Shaping a nanobody against human NOM1

The target is taken from human nucleolar MIF4G domain-containing protein 1 (NOM1): KKHVKGLLNRLSEPNMASISGQLEELYMAHSRKDMNDTLTSALMGACVTASAMPSRLMMEHVLLVSILHHTVGIEVGAHFLEAVVRKFDAIYKYGSEGKECDNLFTVIAHLYNFHVVQSLLIFDILKKLIGTFTEKDIELILLMLKNVGFSLRKDDALSLKELITEAQTKASGAGSEFQDQTRIRFMLETMLALKNND

The starting binder is a nanobody of 119 residues: EVQLVESGGGLVKPGGSLRLSCAASGFTFSRYTMAWFRQAPGKEREFVSAITYSGSTTYADSVKGRFTISRDNAKNSLYLQMNSLRAEDTAVYYCARGIPYLRHAFDYWGQGTLVTVSS

Backbone model:
């Protein structure tokens, strides 16, 4: 418990192999359920906070998940993903303050970029945000596209095209709900730039 | 109940062709990555090919150019067209379903269908 938190507090790119190796040894010495519960709780506590987290530090924490997913077993990634999805649902239902939602979205982006999750997850999230189409949703769409947009184009250009069409349709109907339409235009421009492979 | 049922295996001469099928039921087939794996006697199961929910395909180097994976979402079916078969392709071939949203993770497997390539 505290040992896992201590390892995570020391995590950096130069010591990644050492930290992951020590966690693998703990997985062999303890129940997989206890280790998954402990590791996931510690990672969520470190990464999904109300405070802004340095981008590189968050990336390193998620890279550790990717390493263990491939070296220990798929249950590492599955357990972490379940916690991430539950947190997403809670934030979407009840809201959040500070950077918690932004941090969660960045974790999801890194899970995708490090090949833990499929593009379908990203598209399902983006379609939900387009469906509700609030000012906060627009900012979250932009955050996600900033982190994974080129990878999405590479993985599934047709789904990206469909997403853009949905966004265009929603934007054409949203005139009176927004006082300033500049962010909607920027979102659409960003999406079109991604479609055009730029 | 998730079910994956392979068919189409058999005995074929080197250089020949076979088409494997996997009938899927009990889940929304179109939302899942599907894959073929194989296991030769005395060896570990190895990846052959995968096709994502969106149709993107991946192949092991040993089968690239000879095998073609495809899917028919309307029929809930996964296929593997195997051409230019070699003795080393002899194995039990398994259909596998990807775990939702996860990469490189599979939660359900078929019983397998035997492919024997023999002169």
């Amino acid at each position: 418990k505290k040992h896992v938190k201590g390892l995570l507090n020391r995590l950096s790119e130069p010591n990644m192999a050492s930290i992951s190796g020590q966690l693998e040894e703990l997985y062999m010495a303890h129940s997989r359920k206890d280790m998954n519960d402990t590791l996931t709780s510690a990672l969520m506590g470190a990464c999904v906070t109300a405070s802004a987290m340095p981008s590189r530090l968050m990336m390193e924490h998620v890279l550790l998940v990717s390493i263990l997913h491939h070296t220990v077993g798929i249950e590492v990634g599955a357990h972490f993903l379940e916690a991430v999805v539950r947190k997403f649902d809670a934030i979407y239902k009840y809201g959040s303050e500070g950077k918690e939602c932004d941090n969660l979205f960045t974790v999801i982006a890194h899970l995708y970029n490090f090949h833990v999750v499929q593009s379908l997850l990203i598209f399902d999230i983006l379609k939900k945000l387009i469906g509700t189409f609030t000012e906060k949703d627009i900012e979250l769409i932009l955050l996600m596209l900033k982190n994974v947009g080129f990878s999405l184009r590479k993985d599934d250009a047709l789904s990206l095209k469909e997403l853009i069409t949905e966004a265009q349709t929603k934007a054409s109907g949203a005139g009176s709900e927004f006082q300033d339409q500049t962010r909607i235009r920027f979102m659409l421009e960003t999406m079109l730039a991604l479609k055009n492979n730029d | 109940e998730v079910q994956l049922v392979e068919s189409g295996g058999g005995l074929v001469k080197p250089g020949g062709s076979l088409r494997l099928s996997c009938a899927a039921s009990g889940f929304t087939f179109s939302r899942y990555t599907m894959a073929w794996f194989r296991q030769a006697p005395g060896k570990e199961r190895e990846f052959v090919s995968a096709i994502t929910y969106s149709g993107s395909t991946t192949y092991a180097d040993s089968v690239k150019g000879r095998f073609t994976i495809s899917r028919d979402n309307a029929k809930n079916s996964l296929y593997l067209q195997m051409n230019s078969l070699r003795a080393e392709d002899t194995a039990v071939y398994y259909c596998a379903r990807g775990i939702p949203y996860l990469r490189h993770a599979f939660d359900y497997w078929g019983q397998g269908t035997l492919v024997t390539v023999s002169s």

Residues are numbered sequentially along each chain, not by an antibody scheme. Every structure and binding effect described here is predicted by computation, not measured.

The site combines nonpolar helical residues (Ile74, Ala78, Leu81, Leu120 and Leu121), a loop from His115 to Gln118, and the acidic Asp124, Asp155 and Asp156. The nanobody reaches it with all three binding loops: CDR1 meets Asp124, CDR2 lies by Leu120 and Asp156, and CDR3 runs along the target loop and neighbouring helices. Each mutant is built on and compared with the best design so far, called the working design.

The first mutant changes framework lysine 64 to glutamate and CDR3 proline 100 to glutamine. Lys64 has no lasting target contact, and Pro100 grazes the target's Leu81. For this mutant, predicted affinity improves, and both mutations are kept. Glu64 and Gln100 repeat the old contact pattern, which leaves the gain unexplained.

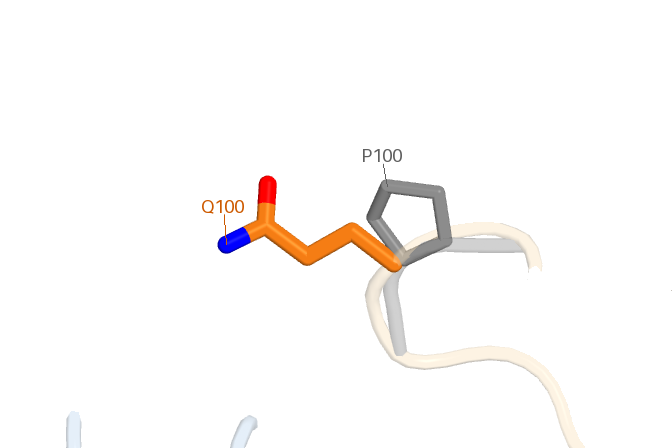
Proline 100 to glutamine, with the old side chain gray and the new one orange; target residues, blue in close-ups, are here too distant to appear. Only one of the repeated predictions is pictured each time, with dashes for its possible hydrogen bonds; a bond that most other predictions lack is treated as absent in the text.

In CDR3, glycine 98 goes to aspartate, glutamine 100 to leucine and histidine 104 to aspartate. Gly98 makes no stable contact, while Gln100 brushes the target's Leu81 and His104 its Ile74 and His115. Together the mutations weaken predicted binding and are discarded. Asp98 gains a hydrogen bond to target Gln118, but the binder's Tyr53 trades its bonds to Ser119 and Leu120 for one to Ser159. The binder's Arg103 also bonds to His115 and stops packing against Val116. This rearrangement may cost more than it returns.

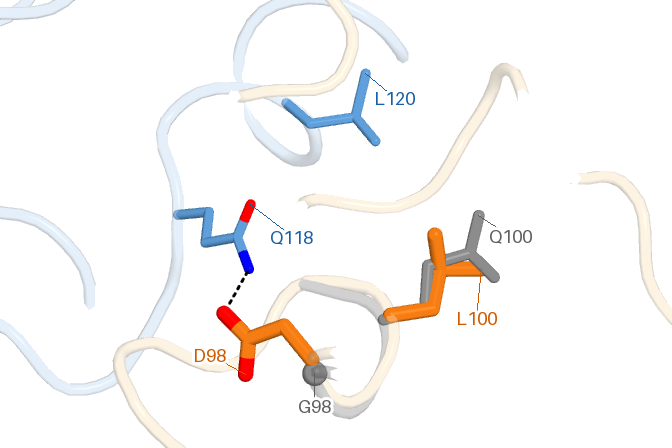
Glutamine 100 to leucine and glycine 98 to aspartate, with target Gln118 and Leu120.

The next mutant changes glutamine 100 to lysine and histidine 104 to aspartate, replacing the same lightly touching residues. With these introduced, computed affinity rises, and both are carried forward. Lys100 only skims target Leu81, and Asp104 Ile74, so the contacts offer no clear cause. Asp104 is evidently acceptable here, which suggests that the previous loss involved its companions.

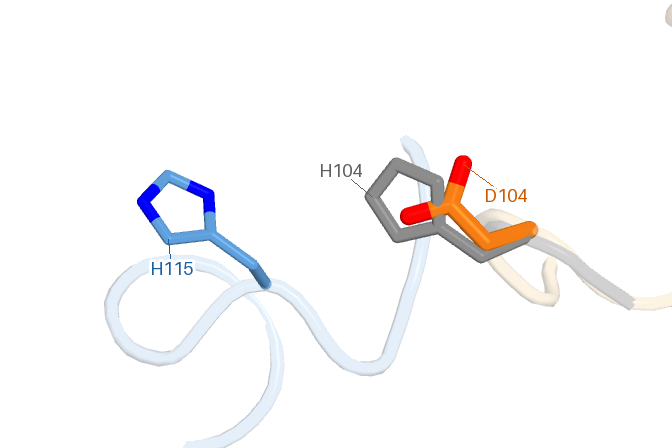
Histidine 104 to aspartate, with target His115.

Lysine 100 to isoleucine is then combined with alanine 105 to serine and tyrosine 108 to valine. Lys100 grazes target Leu81, Ala105 rests against Ile74, and Tyr108 has no lasting contact. The modelled effect on binding has no clear direction, and the working design stands. Ile100 brushes Leu81 and Leu120, Ser105 keeps Ile74 while hydrogen bonding to His69, and the binder's Ile99 also settles against Ile74. Added contacts need not mean a better design.

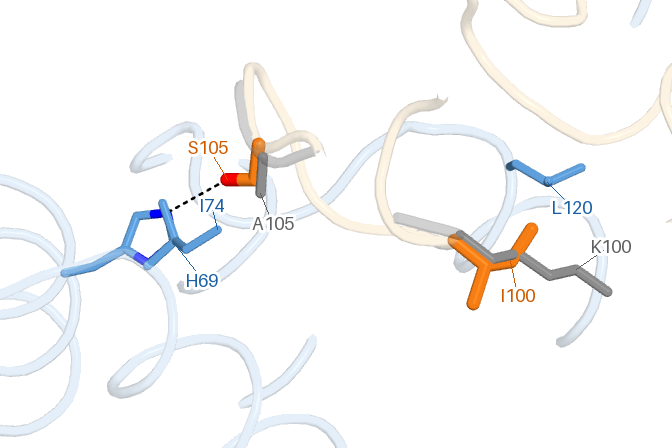
Alanine 105 to serine and lysine 100 to isoleucine, with target His69, Ile74 and Leu120.

Another mutant takes lysine 100 to leucine, arginine 103 to histidine and tyrosine 108 to isoleucine. Of these, Arg103 is the most engaged, lying against target His115 and forming a backbone hydrogen bond with Val116. Predicted recognition of the target about equals that of the working design, which is retained. His103 preserves both interactions and packs against Val116, and Leu100 grazes Leu81 and Leu120, though the binder's Leu102 loses its backbone bond to Gln118. Position 103 may tolerate the change because part of its grip comes from the main chain.

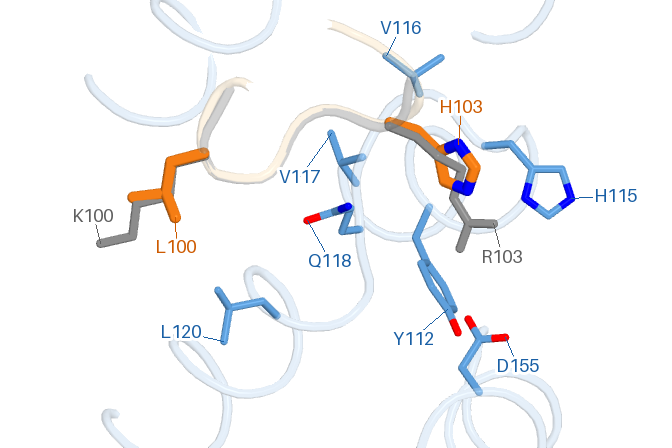
Arginine 103 to histidine and lysine 100 to leucine, with target residues including His115, Val116, Leu120 and Asp155.

Tyrosine 101 to tryptophan alters a CDR3 residue that packs against target Leu120, Leu121 and Asp124, hydrogen bonds to Asp124 and pairs backbones with Gln118. For this mutant, predicted affinity declines, so tyrosine stays. Trp101 retains these contacts and reaches Val85 as well. No lost contact explains the decline, although the larger ring may fit less comfortably.

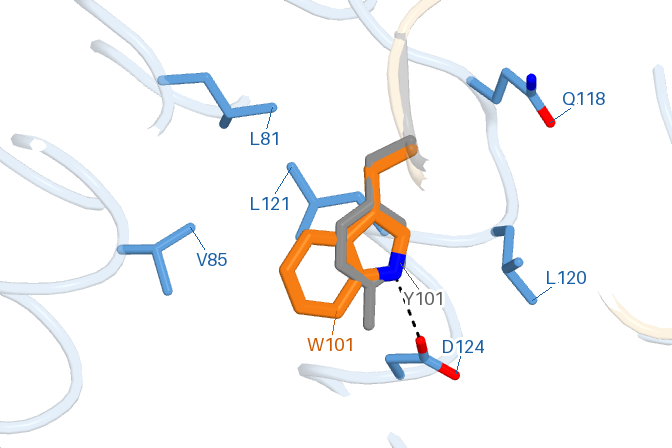
Tyrosine 101 to tryptophan, with target Leu81, Val85, Gln118, Leu120, Leu121 and Asp124.

Lysine 100 to leucine and tyrosine 108 to isoleucine are next made as a pair, at positions whose only contact is a light one with target Leu81. They have essentially no effect on computed binding and are not kept. Leu100 also brushes Leu120, while the binder's Arg31 loses its packing there and its Arg103 gains a bond to the Val117 backbone. The same pair fares alike with His103, so that mutation appears roughly neutral.

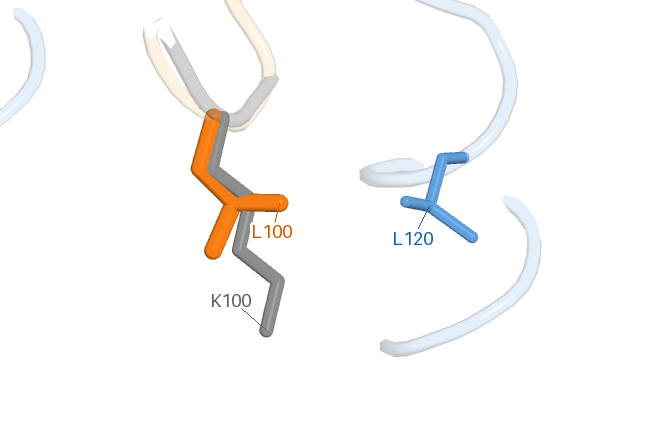
Lysine 100 to leucine, with target Leu120.

The same two peripheral residues now change differently, lysine 100 to isoleucine and tyrosine 108 to valine. With these in place, predicted affinity rises slightly, and the mutant becomes the working design. Ile100 grazes target Leu81 and Leu120, as leucine does, and Val108 has no stable contact, so the small advantage has no evident source. The earlier mutant that also carries Ser105 shows no gain, hinting that alanine suits the nonpolar Ile74 at least as well.

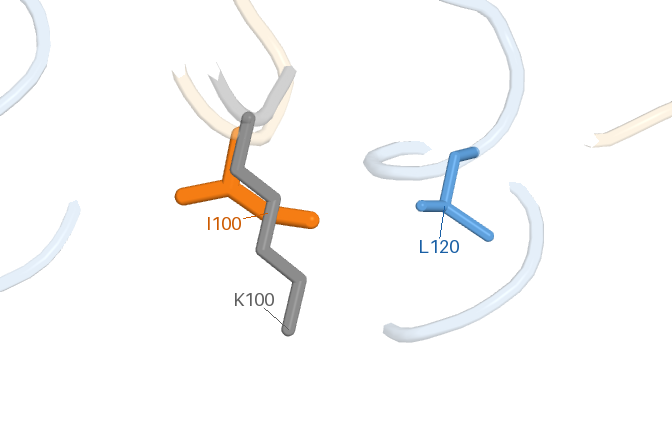
Lysine 100 to isoleucine, with target Leu120.

Tyrosine 101 to valine revisits the residue lying across target Leu120, Leu121 and Asp124. The direction of predicted binding is steeply downward, and the mutation is rejected. The complex can no longer be modelled reliably, so no new contacts can be described. Valine probably cannot span the leucines and has no hydroxyl to offer Asp124. Taken with tryptophan, this suggests a surface closely matched to tyrosine.

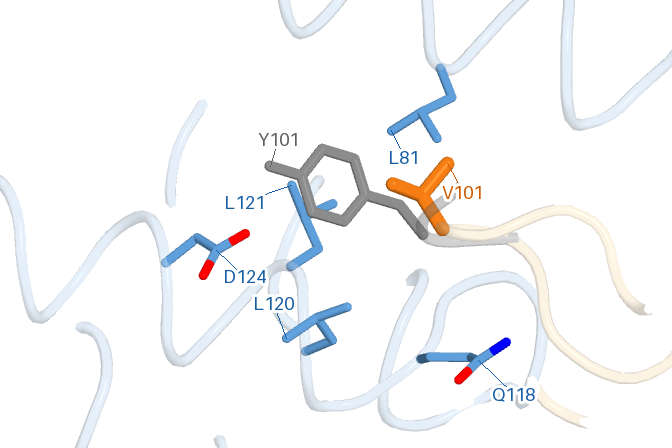
Tyrosine 101 to valine, with target Leu81, Gln118, Leu120, Leu121 and Asp124.

Threonine 58 to aspartate, in CDR2, accompanies the reversion of glutamate 64 to lysine. Neither old residue holds the target. Modelled recognition is about the same as in the working design, which keeps Thr58 and Glu64. Neither new residue makes a lasting contact, while the binder's Leu102 exchanges packing against Val116 for Gly77, apparently at little cost.

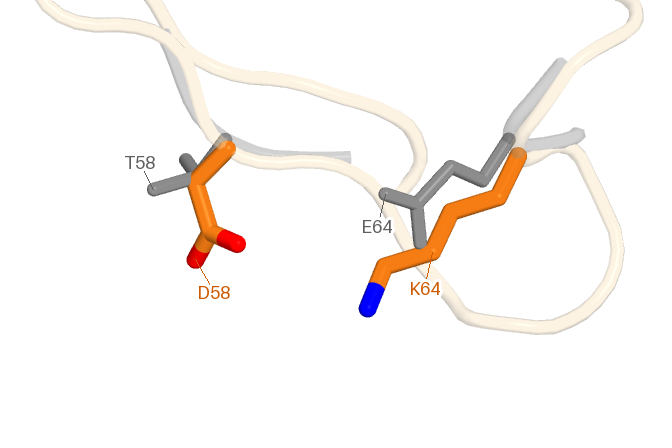
Threonine 58 to aspartate and glutamate 64 to lysine, with no target residue near enough to draw.

Arginine 31 to tryptophan replaces a CDR1 residue that lies against target Leu120 and forms a salt bridge with Asp124. For this mutant, predicted affinity declines sharply, and arginine is retained. No dependable bound arrangement emerges. Loss of the charge pair is a likely cause, though the bulky indole may also be hard to accommodate.

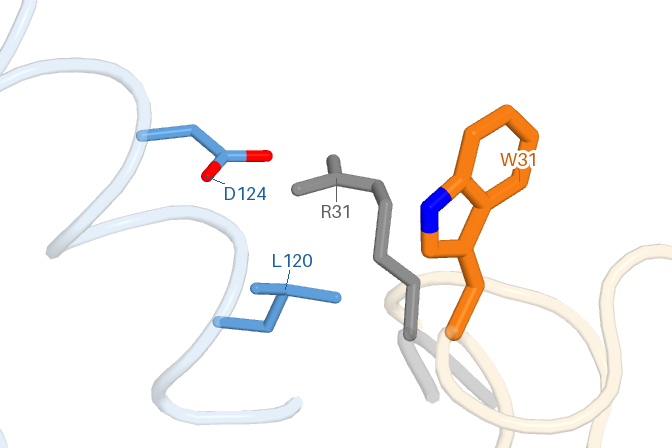
Arginine 31 to tryptophan, with target Leu120 and Asp124.

Tyrosine 32 to tryptophan changes the adjacent binder residue, which has no persistent target contact. The mutation weakens predicted binding and is dropped. Trp32 has no such contact either, but the binder's Tyr53 loses its hydrogen bond to Asp156 and packs against Gln118. The larger ring may act indirectly, by shifting CDR2.

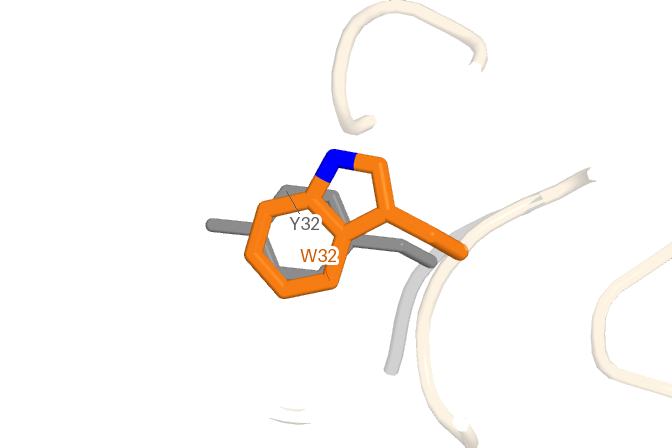
Tyrosine 32 to tryptophan, with no target residue close enough to show.

Phenylalanine 27 to arginine, serine 54 to threonine and valine 108 to isoleucine come together. Only Ser54 engages the target, at Asp156. With these introduced, computed affinity holds steady, and the working design is unchanged. Thr54 merely grazes Asp156, Arg27 and Ile108 make no stable contact, and the binder's Leu102 gains packing against Gly77. Tyr53 again loses its bond to Asp156, so that loss alone is unlikely to explain the Trp32 result.

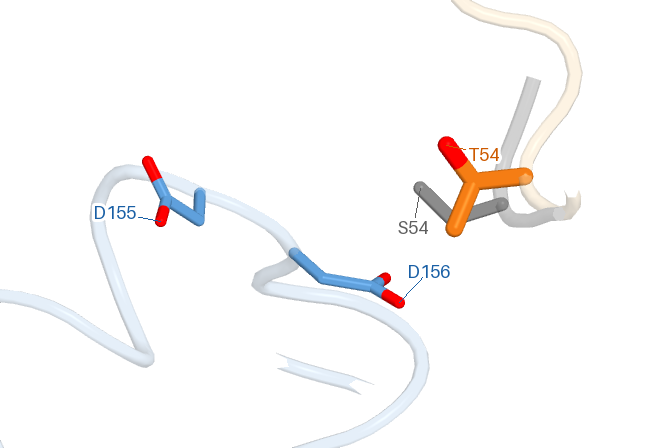
Serine 54 to threonine, with target Asp155 and Asp156.

Threonine 52 to aspartate alters a CDR2 residue without a lasting target contact. Predicted recognition is slightly improved over the working design, and the mutation is kept. Asp52 makes no stable contact either, and neighbouring Tyr53 loses its bond to the backbone of target Leu120. The contacts do not account for the gain.

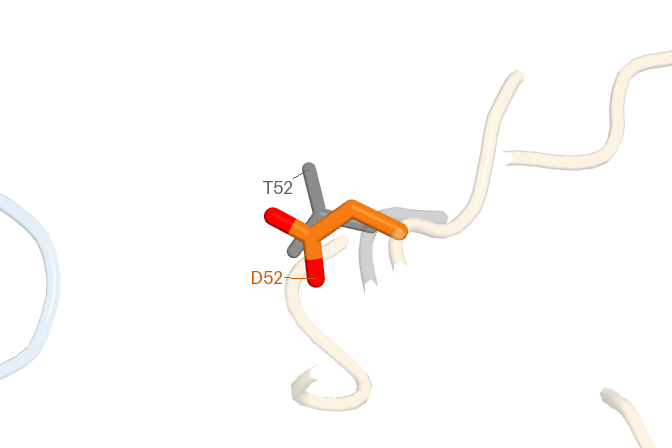
Threonine 52 to aspartate, with no target residue within drawing range.

This mutant is the best design overall: EVQLVESGGGLVKPGGSLRLSCAASGFTFSRYTMAWFRQAPGKEREFVSAIDYSGSTTYADSVEGRFTISRDNAKNSLYLQMNSLRAEDTAVYYCARGIIYLRDAFDVWGQGTLVTVSS

It differs from the start by Asp52, Glu64, Ile100, Asp104 and Val108. Its predicted binding is far better, although the modelled interface is only moderately certain.

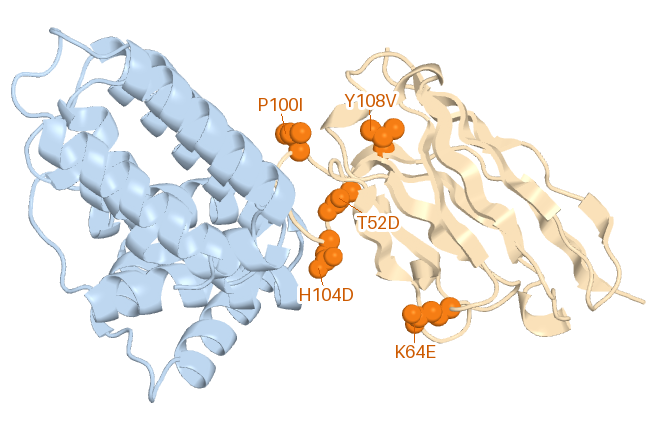
The final complex, with the target pale blue, the binder pale orange and side chains that differ from the start as orange spheres.

The predictions favor a binder that meets the target's Asp124 with both a positive side chain, Arg31, and a phenol, Tyr101, whose ring covers Leu120 and Leu121. Around them, the aromatic Tyr53 lies on target Leu120 and bonds to Ser119 and Asp156, and Thr33 bonds to Gln118. The nonpolar Leu102 covers target Ala78, Leu81 and Val116, and the small Ala105 sits against Ile74. Binder position 103 pairs its backbone with the target loop and accepts histidine, although arginine also forms a salt bridge with Asp155 in the final model. The predictions disfavor tryptophan at binder positions 31, 32 and 101, valine at 101, and possibly aspartate at 98. They favor preserving the central contacts and varying residues that touch the target lightly or not at all, where every computed gain arises.